Binder design against a MerR family transcriptional regulator

The surface that the binder covers is made of short helices and neighboring loops, with nonpolar side chains lying among charged and polar ones. It belongs to a MerR family transcriptional regulator from Gammaproteobacteria.

Target sequence: MNITVKTLTGTVLDDRVHLSLEEVCEACSVRTDWVVDLVNEGILEPSGDRRTEWKFSGSVLSRVQVARRLQSDLGINLAGIALAIDLLEEIEKMRCRLRGAHRESLNPEWPHR

Starting binder, 87 residues: GIRVYAEALDTGETYEDEEELRRIAEAFKEGEEEMRRLALDVALRIAEGNPDLSVAFIFVEDDGSKFILPFTSEELAKELRRRLAAQ

Computed backbone of the complex, before any changes:
């Protein structure tokens, strides 16, 4: 079996697939109200003015799943989940920079915050 | 035609075995039951060795209509146990 790990552009294929709120809920097996809470918390940023017009990039599915797992496994609230997701994404950015810097040059500079 | 995307939900990775995805798309034309059976086989292989992994398939028809077929990690674990017991 060949499971392909997507690059940053790999989720762009999911940009060709836009999902409604109901479709996101169906794909991740989650409640509509909970996904609305994710949007209100800023964890998800759909396009569209009203929730009936919301369009989500297909790439949000993994964010929804991670959020669901963090809540069910750790029992943290949505504000904590938002922070955790931001930190996980920042860690992945640092990993990508380290792999790129190591491959081309000897400039392993960490970003300062 | 129908395009099929398969995503490992816990990692955000898409499954890009074009041949297997094409087979699932072709089965969709034959009926939901056959398509579901092939998709389940692929989902179990995607989740092999990762008992917490959920998989979703997204089918997109030419008119933009979508059909979504989720497999939770619990469903995949149950099916794997059933197949091992049948050996």
């Amino acid at each position: 079996m060949n499971i392909t790990v997507k690059t940053l552009t790999g989720t762009v294929l999911d940009d060709r697939v836009h999902l409604s709120l109901e479709e996101v809920c169906e794909a991740c097996s989650v409640r509509t109200d909970w996904v609305v809470d994710l949007v209100n918390e800023g964890i998800l940023e759909p396009s569209g003015d009203r929730r009936t017009e919301w369009k989500f990039s297909g790439s949000v599915l993994s964010r929804v799943q991670v959020a669901r797992r963090l809540q069910s496994d750790l029992g943290i609230n949505l504000a904590g989940i938002a922070l955790a997701i931001d930190l996980l994404e920042e860690i992945e950015k640092m990993r990508c920079r380290l792999r790129g810097a190591h491959r081309e040059s000897l400039n392993p500079e960490w970003p300062h915050r | 035609g129908i395009r099929v995307y398969a995503e490992a939900l816990d990692t955000g990775e898409t499954y890009e075995d074009e041949e297997e995805l094409r087979r699932i798309a072709e089965a969709f034309k034959e009926g939901e039951e056959e398509m579901r059976r092939l998709a389940l086989d692929v989902a179990l292989r995607i989740a092999e060795g990762n008992p917490d992994l959920s998989v979703a398939f997204i089918f997109v028809e030419d008119d933009g209509s979508k059909f979504i077929l989720p497999f939770t990690s619990e469903e995949l674990a149950k099916e794997l146990r059933r197949r091992l017991a049948a050996q």

The binder meets this surface mainly with its strands and loops. All structures here are computed, and every effect comes from a model's assessment of the predicted interface, with nothing measured. Each mutant carries one or more swaps in the binder and is compared with the parent sequence, the best design up to that point.

1. Ile68→Thr alters the binder's fourth strand, where isoleucine rests against target Glu23, Glu26 and Ala27. Predicted binding is much weaker, and the mutant cannot be placed reliably on the target. Threonine keeps the branched shape but is smaller and more polar, so it probably covers the alanine and the glutamates' carbon stems less well.

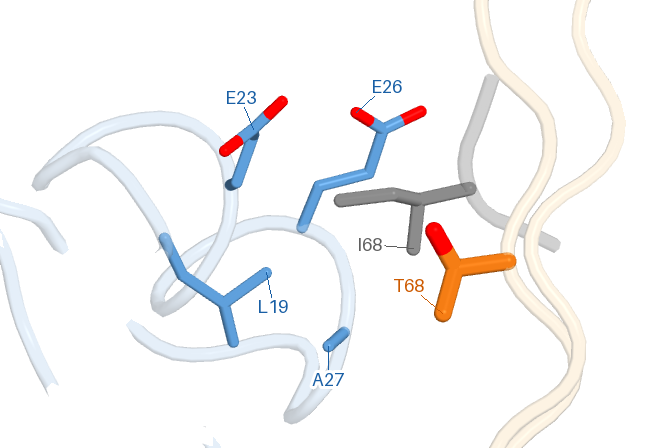
Ile68→Thr beside target Leu19, Glu23, Glu26 and Ala27, with the old side chain gray, the new one orange and target residues blue. Dashes in these pictures mark polar contacts in a single prediction; the text follows the consensus of the predictions, so the two can differ.

2. Glu16→Lys and Ile58→Tyr come together. Binder Glu16, in a loop, has no lasting target contact, while Ile58, on the third strand, grazes target Val17 and Leu61. The pair gives weaker predicted binding and no dependable pose. Either the charge reversal or the bulky ring could be responsible.

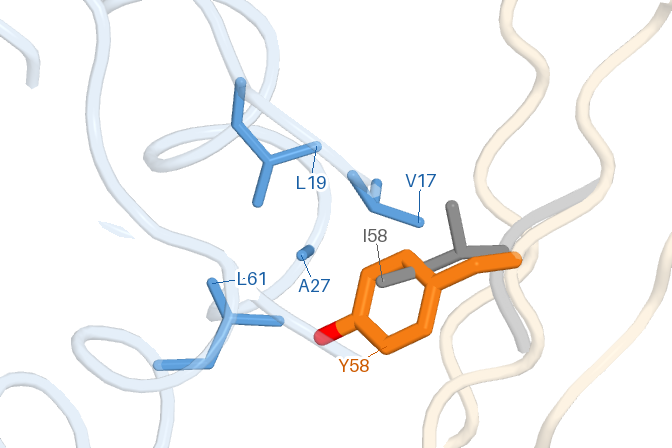
Ile58→Tyr overlaid on the parent's pose, with target Val17, Leu19, Ala27 and Leu61.

3. Tyr15→Gln, on the second strand, accompanies Arg45→Trp, on the second helix. Neither original residue touches the target consistently. Predicted binding is nevertheless far weaker, and the model settles on no clear arrangement. The parent's contacts do not explain this loss.

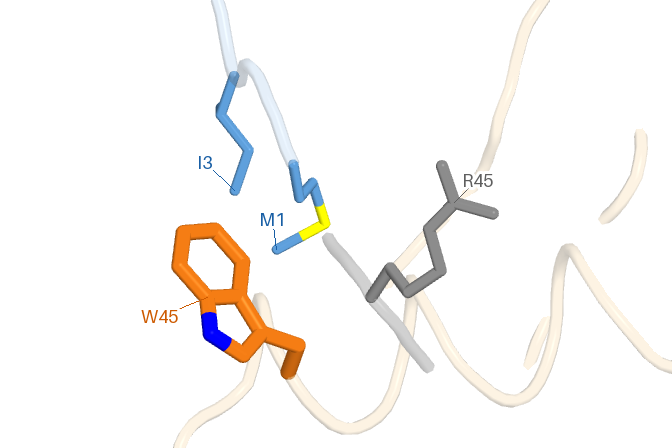
Arg45→Trp overlaid on the parent's pose, with target Met1 and Ile3.

4. Ile58→Val removes one carbon from the side chain that brushes target Val17 and Leu61. The result is weaker predicted binding, with the binder's position uncertain. Valine may be too short to reach these nonpolar neighbors. Since the tyrosine mutant also loses ground, albeit with a second swap, the site may need a side chain close to isoleucine's size.

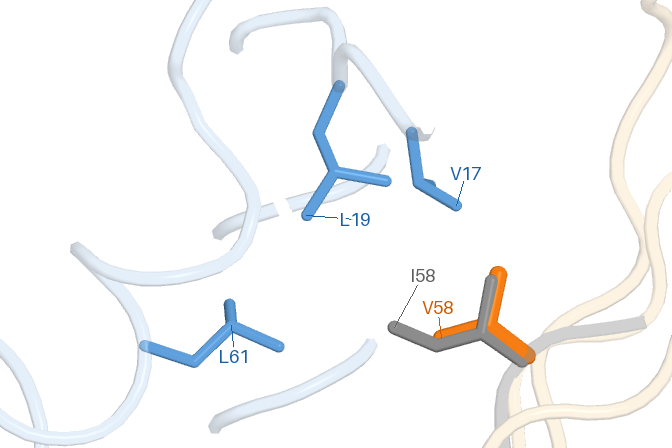
Ile58→Val overlaid on the parent's pose, with target Val17, Leu19 and Leu61.

5. Arg45→Met replaces a charged helix residue, which has no regular target partner, with a flexible nonpolar one. Predicted binding is much stronger, and this mutant becomes the parent sequence. Met45 only skims target Thr4, Lys6 and Leu8, but the pose shifts. Binder Glu7 now lies against target Leu61, binder Thr14 meets target Leu13, and binder Glu16 forms a salt bridge with target Arg16. The gain plausibly owes more to this repositioning than to methionine's own contacts.

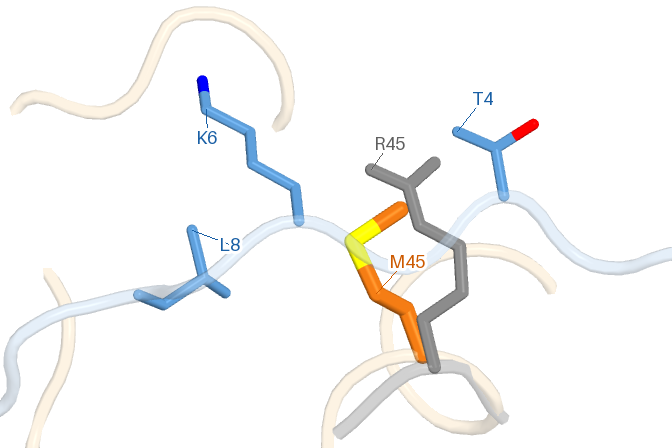
Arg45→Met with the old binder overlaid on the new pose, near target Thr4, Lys6 and Leu8.

6. Glu20→Asp shortens a first-helix residue that forms a salt bridge with target Lys6, and Ser54→Met replaces a loop residue hydrogen-bonded to target Gln65. Binding is predicted to be much weaker, and no convincing complex emerges. Aspartate may fall short of the lysine, and methionine lacks serine's hydroxyl, but their effects cannot be separated.

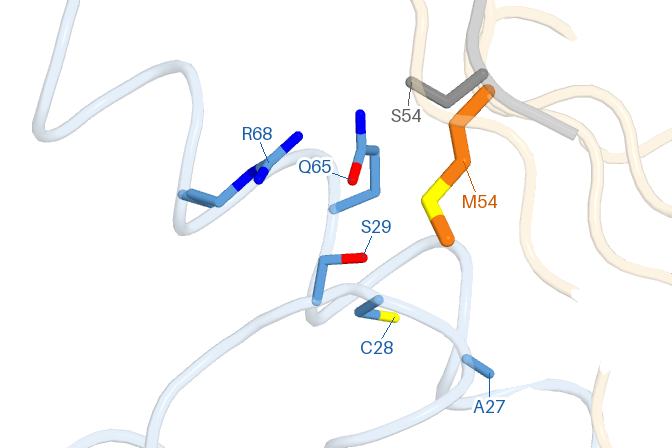
Ser54→Met overlaid on the parent's pose, with target Ala27, Cys28, Ser29, Gln65 and Arg68.

7. Asp52→Thr changes a loop residue that holds target Arg69 through a salt bridge and a backbone hydrogen bond. The mutant has far weaker predicted binding and no reliable placement. Threonine retains the backbone groups but cannot pair with a positive charge, which suggests that the carboxylate matters.

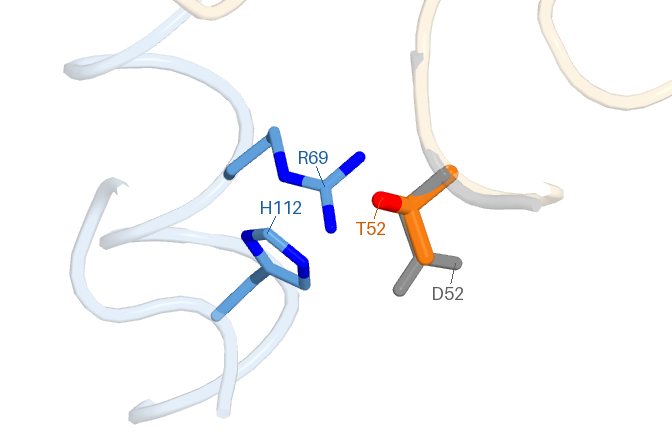
Asp52→Thr overlaid on the parent's pose, with target Arg69 and His112.

8. Ala56→Val enlarges a third-strand residue that sits against target Ala27. Here predicted binding is weaker. Valine still meets Ala27, but the pose shifts and all three contacts gained elsewhere in mutant 5 disappear, while binder Glu16 comes to rest on target Thr9. The two extra methyl groups probably nudge the binder out of a close fit.

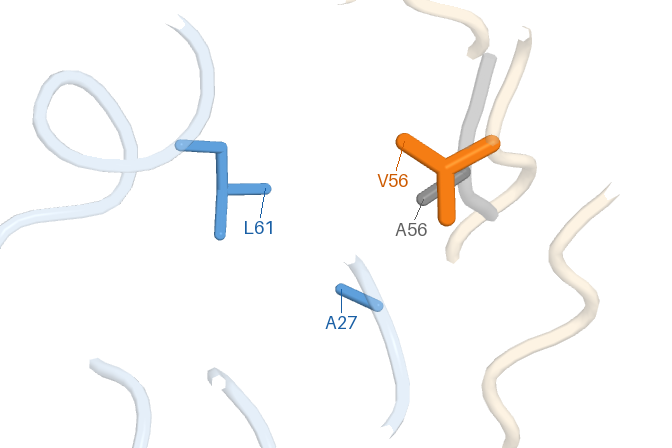
Ala56→Val beside target Ala27 and Leu61.

9. Lys66→Thr affects a fourth-strand residue with several roles: it hydrogen-bonds to the backbone of target His18, lies against Leu19 and Glu23, and forms a salt bridge with that glutamate. Much weaker predicted binding follows, without a well-defined pose. Short and neutral, threonine probably replaces neither lysine's long carbon chain nor its charged tip.

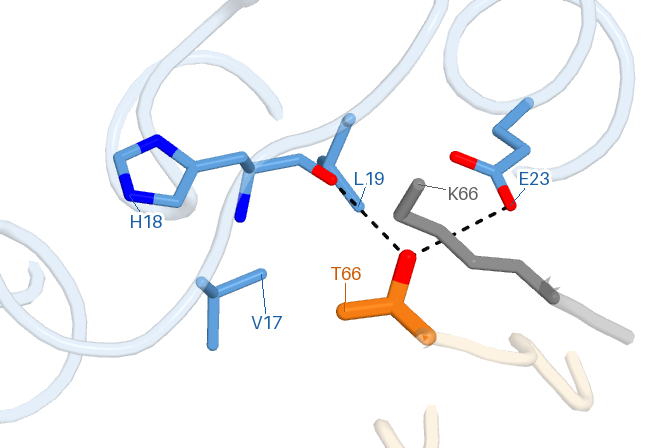
Lys66→Thr beside target Val17, His18, Leu19 and Glu23.

10. Thr11→Trp puts a large ring in a binder loop where threonine makes only glancing contact with target Ser62. Predicted binding is far weaker. Tryptophan leans on target Val66, Ile85 and Glu89, with the binder in a different pose altogether. The ring may not fit the parent's arrangement, and its new contacts apparently do not repay the move.

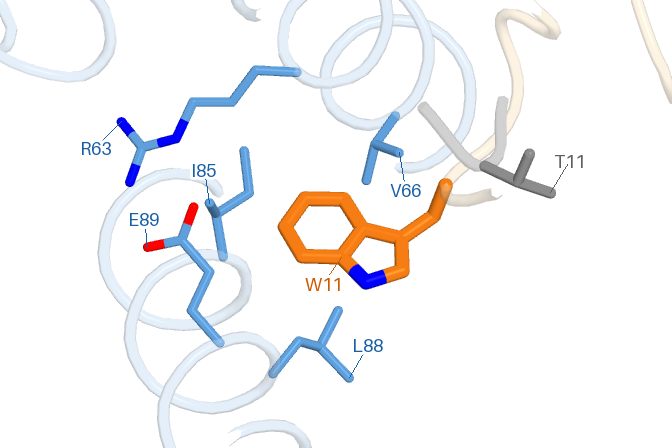
Thr11→Trp with the old binder overlaid on the new pose, near target Arg63, Val66, Ile85, Leu88 and Glu89.

11. Tyr15→Ser removes a ring that, in the current parent sequence, lies across target Leu8, Thr9 and Gly10. The model predicts much weaker binding and cannot position the binder with confidence. Mutant 3 also lacks this ring and fares poorly, although its parent has no lasting contact here. Tyrosine may therefore support the binder's own structure as well as cover the target.

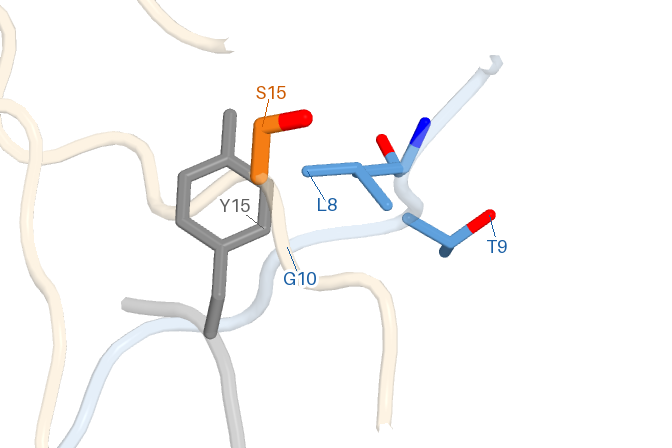
Tyr15→Ser overlaid on the parent's pose, with target Leu8, Thr9 and Gly10.

12. Leu9→Glu introduces a charge where a binder loop nestles against target Cys28, Leu61 and Gln65. Predicted binding becomes much weaker, and the pose is left unresolved. Burying a carboxylate without a positive partner is costly, so this largely nonpolar spot probably suits leucine far better.

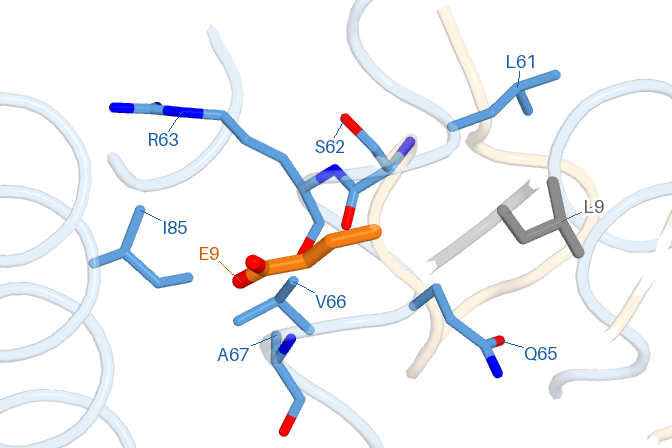
Leu9→Glu overlaid on the parent's pose, with target Leu61, Ser62, Arg63, Gln65, Val66, Ala67 and Ile85.

13. Ser54→Ile is paired with Leu80→Phe. The serine hydrogen-bonds to target Gln65, and the leucine, on the third helix, lightly touches target Ile3. Together the swaps give far weaker predicted binding and no trustworthy pose. As in mutant 6, a larger nonpolar residue displaces the serine hydroxyl, a possible common cause that neither mutant isolates.

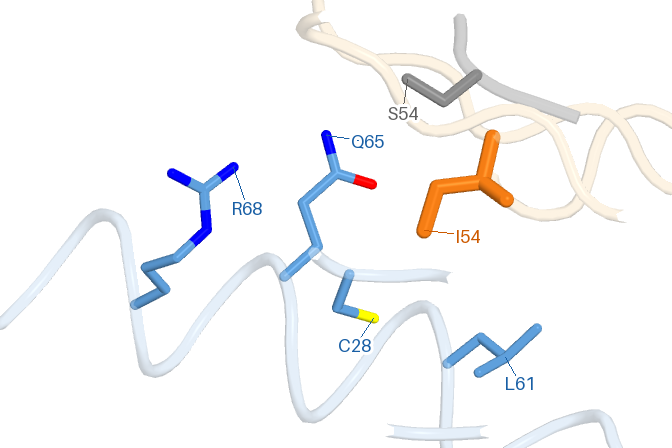
Ser54→Ile beside target Cys28, Leu61, Gln65 and Arg68.

14. Glu18→Asp comes with Lys66→Trp. Binder Glu18, in a loop, pairs with target Lys6 and touches Leu8, while binder Lys66 engages target His18, Leu19 and Glu23. Binding is much weaker in the prediction, with no stable placement found. Losing the lysine could be enough, given mutant 9, though the shorter acid may contribute.

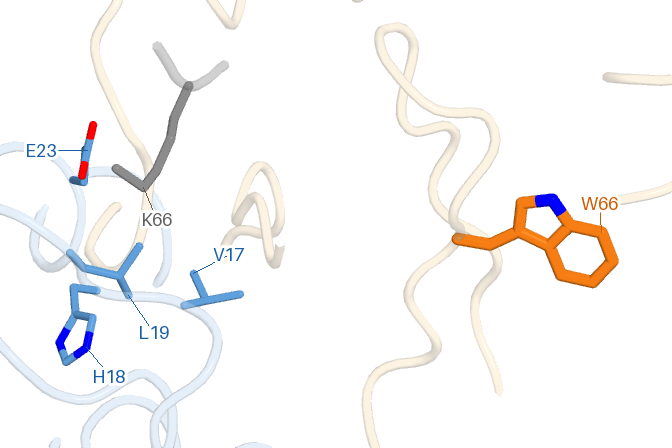
Lys66→Trp overlaid on the parent's pose, with target Val17, His18, Leu19 and Glu23.

15. Glu7→Met changes a first-strand residue that lies against target Leu61. Predicted binding is stronger, and the mutant takes over as the parent sequence. The pose shifts, and methionine touches target Leu13 as well as Leu61. A flexible nonpolar chain likely suits these two leucines better than a carboxylate that prefers water.

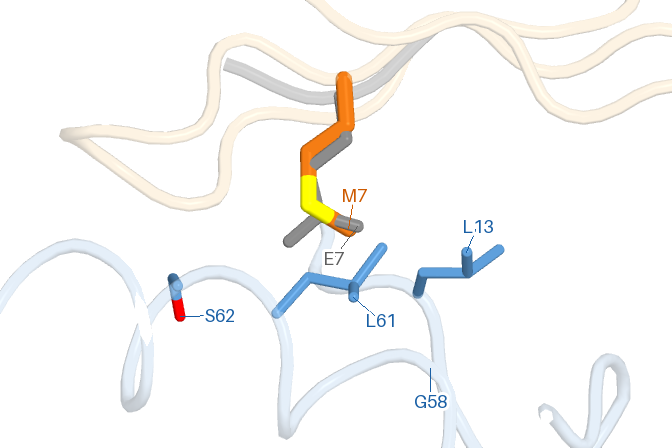
Glu7→Met beside target Leu13, Gly58, Leu61 and Ser62.

16. Met45→Arg restores the original helix residue, and Phe59→Leu reduces a side chain on the third strand. In the parent, Met45 rests on target Met1, Asn2 and Ile3, whereas Phe59 has no consistent target contact. The combination has stronger predicted binding and is kept. Neither new residue maintains a target contact, so the contacts do not explain the gain, and neither swap can take the credit alone. Methionine at position 45, helpful earlier, is evidently dispensable in this setting.

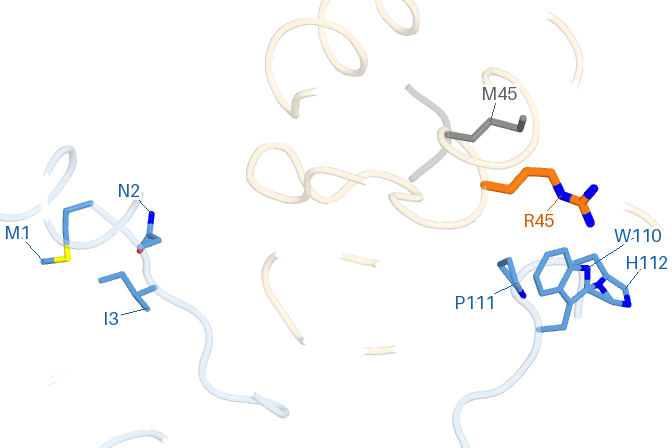
Met45→Arg with target Met1, Asn2, Ile3, Trp110, Pro111 and His112.

Mutant 16 is the best design overall, with a confidently modelled interface and much stronger predicted binding than the starting binder. It differs from that binder only by Glu7→Met and Phe59→Leu.

Final sequence: GIRVYAMALDTGETYEDEEELRRIAEAFKEGEEEMRRLALDVALRIAEGNPDLSVAFILVEDDGSKFILPFTSEELAKELRRRLAAQ

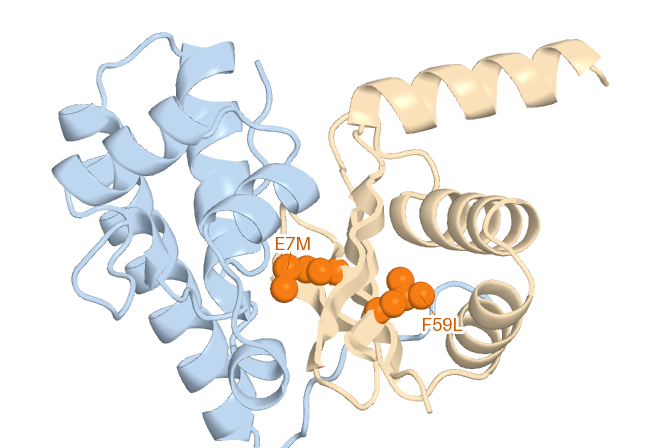
The final complex, with the target pale blue, the binder pale orange and the side chains that differ from the start as orange spheres.

The predictions favor nonpolar cover for target Leu13, Val17, Cys28 and Leu61, supplied by binder Met7, Leu9 and Ile58, with help from Tyr5 and Thr14. At target Ala27 they favor a close fit, with a small Ala56 and a nonpolar Ile68, while Pro70 lies alongside. They also favor keeping the ring of binder Tyr15, which finally rests on target Trp110.

Around this packing, the predictions favor matched polar partners: a long, positive Lys66 for target Glu23 and the His18 backbone, and an acidic Asp52 for target Arg69. Binder Glu16 pairs with target Arg16, and binder Asp10 and Ser54 hydrogen-bond to target Gln65, although none of these three is tested alone.

The changes to avoid, according to the predictions, are acidic side chains against target Leu61, extra bulk at binder positions 11 and 56, smaller side chains at 15, 58 and 68, and loss of the charges at 52 and 66.